Designing an antibody Fv against a carrier domain-containing protein

The target is a carrier domain-containing protein from Paracoccaceae.

Target sequence: MTTADEIEARILDLLSAKVKSETAVTRETNIVADTGLDSVSVMDFVLELEDEFDINIPLDRIAEVKTVADLAKAVQDLGKTS

Starting Fv, numbered sequentially along each chain: VH: EVQLQQSGPELVKPGASVKMSCKASGYIIFLKAINWVKQSHGKSLEWIGRIDMEDGEAFYNQKFKGKATLTVDKSSRTAHMELRSLTSADSALYFCVRKQNTRRKFHYYWGQGTTVTVSS VL: DILLTQSPAILSVSPGERVSFSCRASQSVSNYLHWYQQRTNGSPRLVIKYASQLNSGIPSRFSGSGSGTDFTLSINSVESEDIADYYCQQDLDIPLTFGGGTKLEIK

Predicted structure:
Amino acid sequence: MTTADEIEARILDLLSAKVKSETAVTRETNIVADTGLDSVSVMDFVLELEDEFDINIPLDRIAEVKTVADLAKAVQDLGKTS
Amino acid sequence: EVQLQQSGPELVKPGASVKMSCKASGYIIFLKAINWVKQSHGKSLEWIGRIDMEDGEAFYNQKFKGKATLTVDKSSRTAHMELRSLTSADSALYFCVRKQNTRRKFHYYWGQGTTVTVSS
Amino acid sequence: DILLTQSPAILSVSPGERVSFSCRASQSVSNYLHWYQQRTNGSPRLVIKYASQLNSGIPSRFSGSGSGTDFTLSINSVESEDIADYYCQQDLDIPLTFGGGTKLEIK
Repeated sequence: MTTADEIEARILDLLSAKVKSETAVTRETNIVADTGLDSVSVMDFVLELEDEFDINIPLDRIAEVKTVADLAKAVQDLGKTS
Repeated sequence: EVQLQQSGPELVKPGASVKMSCKASGYIIFLKAINWVKQSHGKSLEWIGRIDMEDGEAFYNQKFKGKATLTVDKSSRTAHMELRSLTSADSALYFCVRKQNTRRKFHYYWGQGTTVTVSS
Repeated sequence: DILLTQSPAILSVSPGERVSFSCRASQSVSNYLHWYQQRTNGSPRLVIKYASQLNSGIPSRFSGSGSGTDFTLSINSVESEDIADYYCQQDLDIPLTFGGGTKLEIK
């Protein structure tokens, strides 16, 4: 399992905990459009990600993210720059 | 929560080398940097350097260049510090330290320390 | 290197008294100044971060102030558990540096 796969799996786990149990999430899931999360819940999710991965995600980078795959890419990039 | 477990005390002779370890516990995907700090006689604290656990890039306090060598074993999640050409001045308590600096958390996590005693 | 000078070397006070620890930097460190407590046989423990922010789990009797070059750690009403050495540390620039420490004693 690659580091990228581990990042995606962790993001999916955290997102699944935020959405209703019948909502399936995948790497293609749009975090806002497909989950029903409001902006406060999305920000809470992002803060949980930051704590989970020990990273800081700039707000302008968050604004560029649409899917789980997009977020996983951002997390990977930010984790490598320390 | 992340904890740093350091190797046990070392009693060594002048002129020898010693290698100590620092292992992060808990689950973390990005290992970040490990700092090393010397505490002499239970008082004076000096930063030795830091090493990035992902790529092994190290930065040293000029004072410790040639004395300390920092390395990482990423597969075992372990940082190492080797001190060479030991003298009585190297007798000290050595800490590894990990910084967490996220939006909601700022903390320095300290290991328990490794005592090095240089004795003839 | 940024030199941090702590004074005095020893503070000896009675329980319940207010105590203040001084740290002066040889050049501005902005607010990148942190305070640690170290009890006998313990590892340093972060008390104050960024000059004035109380770290999680630290009693509210602890406070910090200052910016730039002059910094103060204060304990409002000293308790016996506060017996320790206290260090300031800057992380604005490498090498990271520490003050020489102040020992707090309780009479």

All structures and outcomes here are model-based predictions, and none has been checked by experiment.

The first variant carries heavy-chain T102I, in CDR-H3, and is predicted to impair binding severely. In the parent, the threonine hydrogen-bonds to target D51 and rests against D54 and I55. Isoleucine is also branched, but it is bulkier and has no hydroxyl, so it probably leaves an acidic group facing a nonpolar surface. The variant cannot be placed reliably on the target, and the starting design remains the parent.

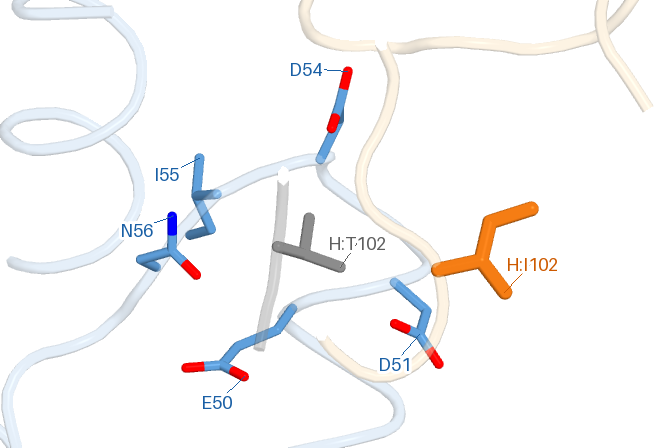
Heavy-chain T102I overlaid on the parent's pose near target D51, D54 and I55, with the old side chain gray, the new one orange and target residues blue. Throughout, dashed lines are the polar contacts of just the one model drawn; some don't hold up in repeat predictions, and the text doesn't count them.

Heavy-chain R104Y and K105R, made together in the same loop, are expected to hurt badly. The parent's R104 lies against target L47 and forms a salt bridge with D51, which heavy-chain K105 also touches. Tyrosine cannot form that bridge, a plausible cause of the decline. However, the variant's pose is uncertain and the two changes cannot be separated. Neither is kept.

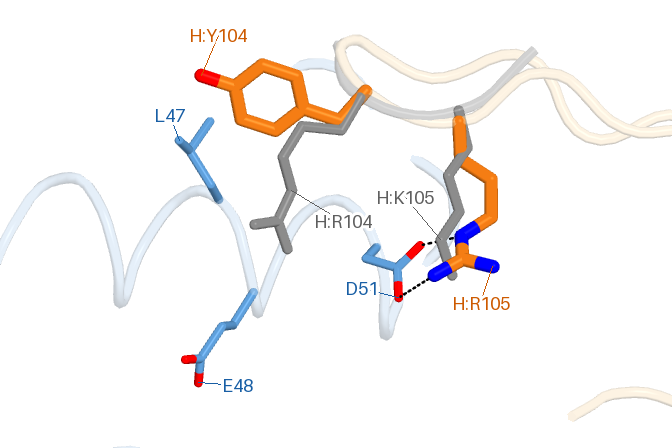
Heavy-chain R104Y and K105R beside target L47, E48 and D51.

In CDR-H1, heavy-chain I29K gives a poorer predicted binder. The isoleucine sits against target E6, I7 and F53, a partly hydrophobic helical surface. Lysine might seem a good match for the nearby acids, but it likely covers I7 and F53 less well. No dependable pose emerges to test this reading, and isoleucine stays.

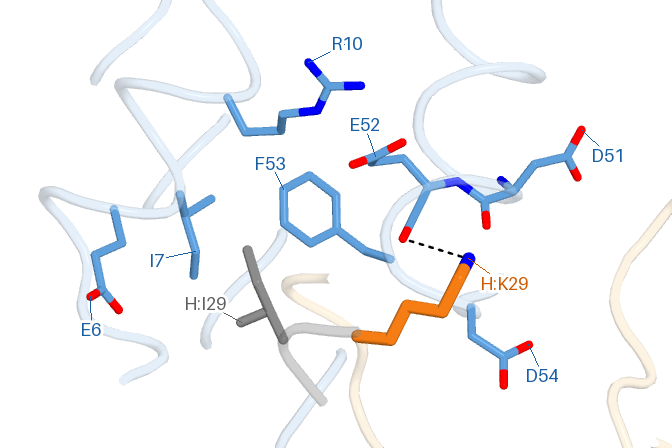
Heavy-chain I29K with target E6, I7, R10, E52 and F53.

The pair heavy-chain R104K and K105V is predicted to be deleterious. Position 104 stays positive but loses the flat guanidinium group that paired with target D51, while position 105 loses its charge altogether. Either could weaken the fit to this acidic helix, and with the binding geometry unresolved, neither can be singled out. The parent is unchanged.

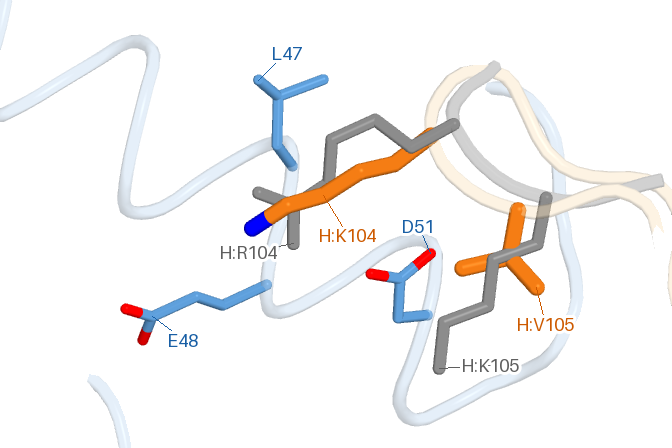
Heavy-chain R104K and K105V near target L47, E48 and D51.

Heavy-chain N101G is expected to hurt a great deal. The asparagine hydrogen-bonds to target N56 through its own backbone, which glycine could do in principle, so the contacts do not explain the result. Glycine's flexibility may loosen CDR-H3, though the model finds no trustworthy pose to show it. The change is discarded.

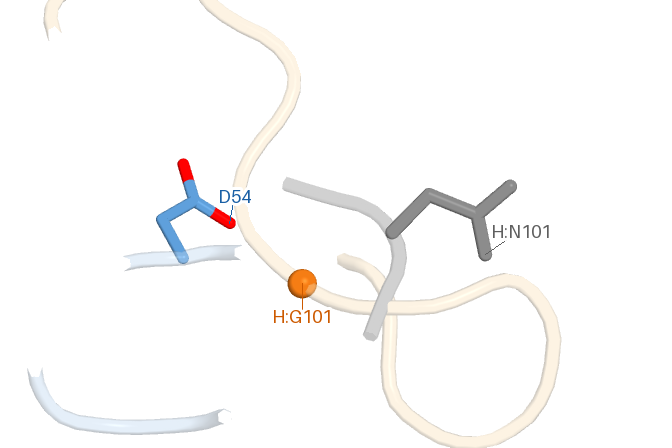
Heavy-chain N101G overlaid on the parent's pose beside target D54.

With heavy-chain I29W, the design is a much better predicted binder. Tryptophan keeps isoleucine's contacts with target E6, I7 and F53, extends to T2, R10 and E52, and hydrogen-bonds to E52. Heavy-chain Y27 gives up its contact with target R10. The indole seems well suited to this mixed surface, offering a broad ring to the nonpolar residues and an NH to the acid. This variant becomes the parent.

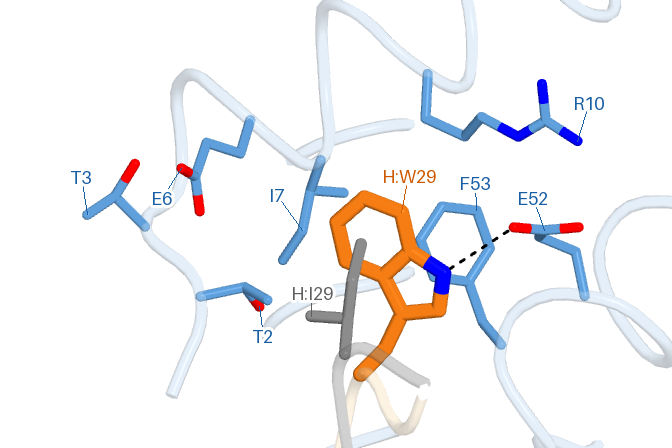
Heavy-chain I29W among target T2, E6, I7, R10, E52 and F53.

Adding heavy-chain N101Y and H107N is predicted to improve binding. The backbone hydrogen bond from position 101 moves from target N56 to D54, and the tyrosine lies against D54, I55 and S82. Heavy-chain K32 shifts from target D54 to G79 and the backbones of L78 and T81, while heavy-chain T102 loses its packing against D54. Position 107 has no persistent target contact before or after. That makes the tyrosine the likelier contributor, but the pair does not prove it. Both changes are carried forward.

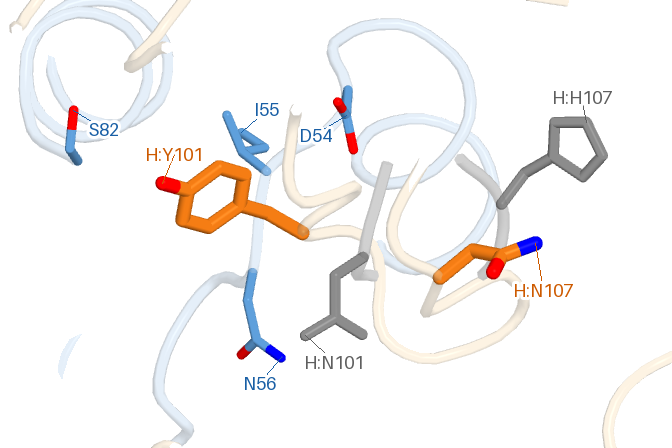
Heavy-chain N101Y and H107N, shown with target D54, I55, N56 and S82.

Heavy-chain T102S is expected to help. Serine keeps the hydrogen bond to the target D51 side chain, the backbone bond to D54 and the contact with E50. It drops threonine's packing against D51 and the bond to that residue's backbone. Nearby, heavy-chain R103 gains a backbone hydrogen bond to target E50, while heavy-chain K32 loses its bond to T81. Removing the methyl group may let the loop settle while preserving the hydroxyl that isoleucine lacked. Serine joins the parent.

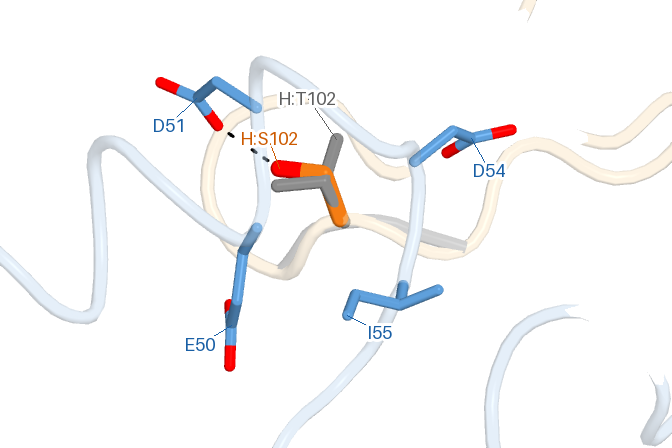
Heavy-chain T102S with target E50, D51, D54 and I55.

Back in CDR-H1, heavy-chain F30G is predicted to impair binding. The phenylalanine nestles among target I7, F53, I55, V75 and G79, and glycine holds none of these contacts. Heavy-chain W29 also lets go of target E52, and heavy-chain K32 of L78. The ring therefore appears both to fill a hydrophobic patch and to steady its neighbors, and it is retained.

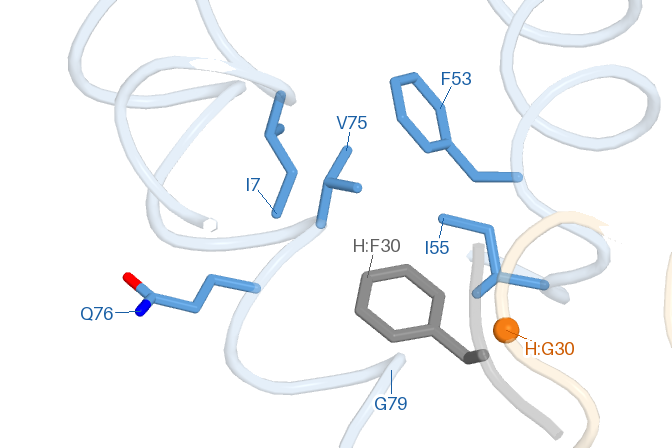
Heavy-chain F30G facing target I7, F53, I55, V75 and G79.

Heavy-chain W29K yields a poorer predicted binder. Lysine forms a salt bridge with target E52 but gives up tryptophan's spread across E6, I7, R10 and F53. Heavy-chain F30 also loses target I7, I55 and V75. New contacts from heavy-chain E54 to target M1 and from heavy-chain S102 to target D51 apparently do not compensate. A charge pair seems a poor trade for this much packing, so tryptophan stays.

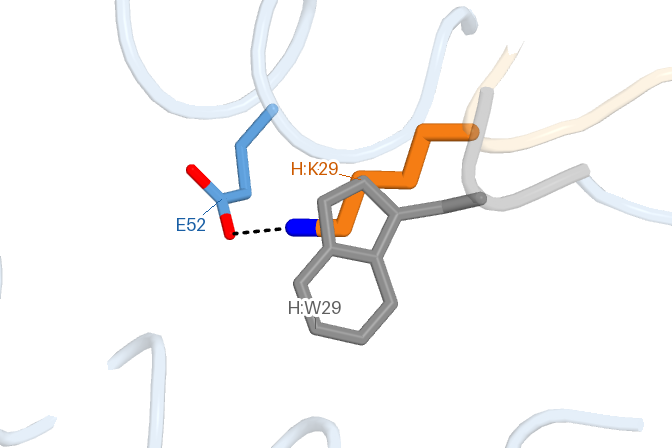
Heavy-chain W29K beside target E52, with the parent overlaid on the variant's pose.

The change heavy-chain S102N is predicted to be deleterious. Asparagine touches target E50, D51 and D54, but its side-chain hydrogen bond goes to D54 instead of D51. Heavy-chain R103 loses its backbone bond to target E50, and heavy-chain K105 loses touch with D51. Taken with the isoleucine and threonine results, this suggests that the site prefers a small hydroxyl side chain directed at D51. The parent keeps serine.

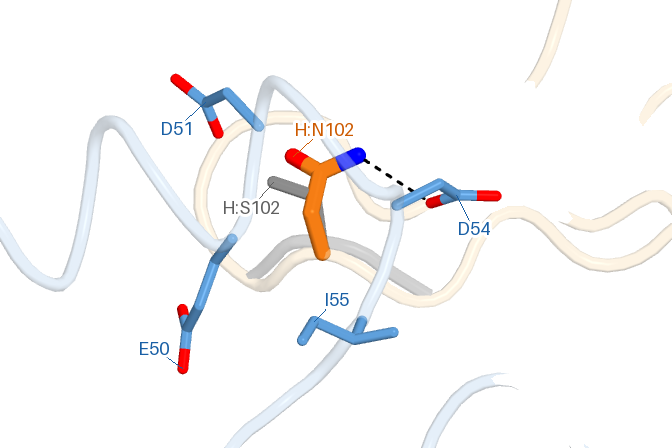
Heavy-chain S102N near target E50, D51, D54 and I55.

Heavy-chain R103P is predicted to be roughly neutral. The arginine touches target L47, makes a salt bridge and a backbone bond with E50, and hydrogen-bonds to N56 and the I57 backbone. Proline merely rests against E50 and N56, and heavy-chain S102 loses its E50 contact. The contacts do not explain why so little changes, although a stiffer loop could offset the losses. With no gain, arginine remains.

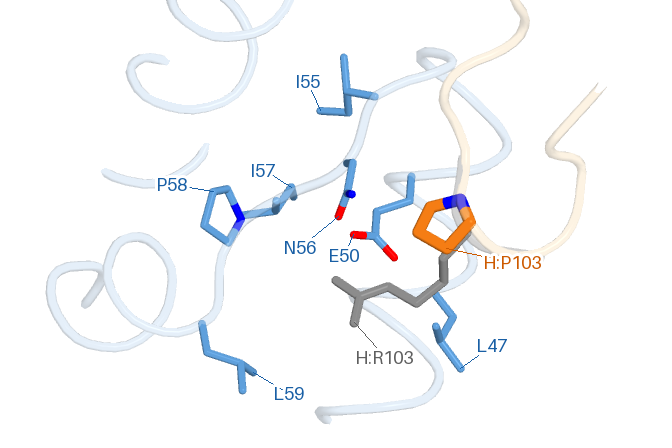
Heavy-chain R103P with target L47, E50, N56 and I57.

Heavy-chain Y101H is expected to hurt substantially. Histidine loses tyrosine's packing on target D54 and I55, and its backbone bonds to N56 instead of D54, as asparagine's did. Heavy-chain S102 trades target E50 and D51 for D54, and heavy-chain R103 gains a backbone bond to N56. Heavy-chain K32 also loses its bond to target L78. The larger ring may hold CDR-H3 in a more favorable register, which asparagine, glycine and histidine would not do. Tyrosine is kept.

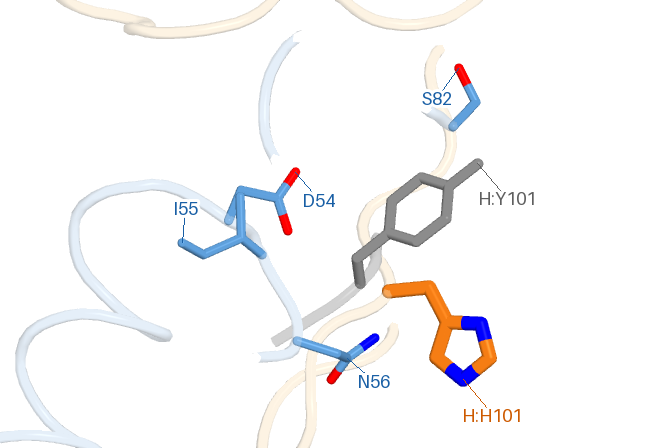
Heavy-chain Y101H beside target D54, I55, N56 and S82.

At the base of CDR-H3, heavy-chain R98L is predicted to impair binding. Arginine forms a salt bridge with target D54, whereas the shorter, uncharged leucine makes no lasting target contact. Heavy-chain Q100 comes to touch D54, but a neutral amide is probably a weak substitute for the positive charge. The parent stands.

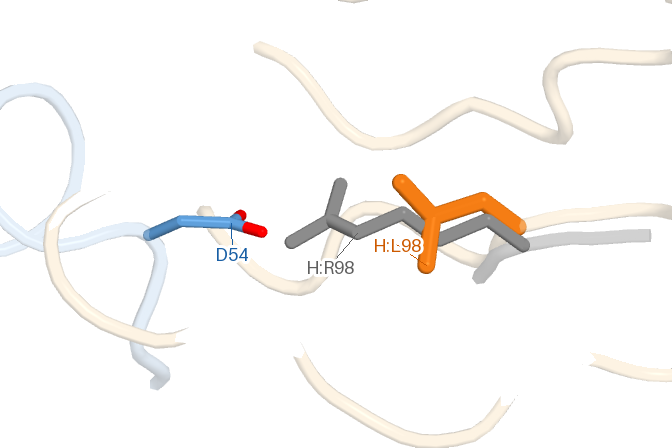
Heavy-chain R98L and target D54.

Combining heavy-chain W29K with D52L, in CDR-H2, produces a poorer predicted binder. Lysine again pairs with target E52 at the expense of tryptophan's packing. Heavy-chain F30 again leaves target I7, I55 and V75, this time touching D54. Heavy-chain position 52 has no consistent target contact as either aspartate or leucine. The resemblance to W29K alone suggests that lysine drives the decline and leucine offers no rescue. Neither change is adopted.

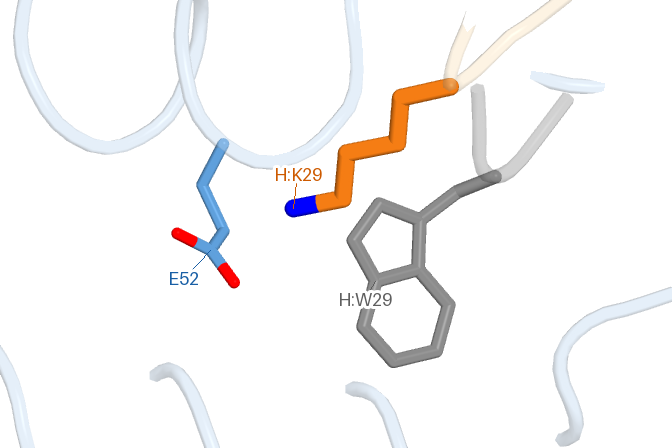
Heavy-chain W29K near target E52, with the parent overlaid on the variant's pose.

The best design overall carries heavy-chain I29W, N101Y, T102S and H107N, with the light chain unchanged. It is a far better predicted binder than the starting Fv, and its interface is modelled with confidence.

Final sequence: VH: EVQLQQSGPELVKPGASVKMSCKASGYIWFLKAINWVKQSHGKSLEWIGRIDMEDGEAFYNQKFKGKATLTVDKSSRTAHMELRSLTSADSALYFCVRKQYSRRKFNYYWGQGTTVTVSS VL: DILLTQSPAILSVSPGERVSFSCRASQSVSNYLHWYQQRTNGSPRLVIKYASQLNSGIPSRFSGSGSGTDFTLSINSVESEDIADYYCQQDLDIPLTFGGGTKLEIK

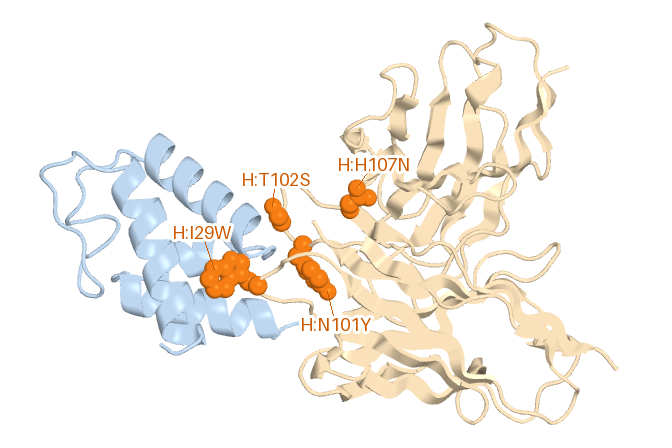
The final complex, with the target pale blue, the binder pale orange and the side chains that differ from the start as orange spheres.

The predictions favor an interface carried by two heavy-chain loops. In CDR-H1, they favor large aromatics: W29 to span target I7 and F53 while bonding to E52, and F30 to fill the patch around I7, F53, I55 and V75. In CDR-H3, they favor tyrosine at 101 against target D54 and I55, a small hydroxyl at 102 for D51, and a positive R98 for D54. Heavy-chain R104 and K105 appear worth keeping beside target D51, though they were only changed together, while position 103 tolerates proline despite arginine's many contacts. The heavy-chain changes to avoid are lysine at 29, glycine at 30, glycine or histidine at 101, bulkier side chains at 102 and loss of the charge at 98.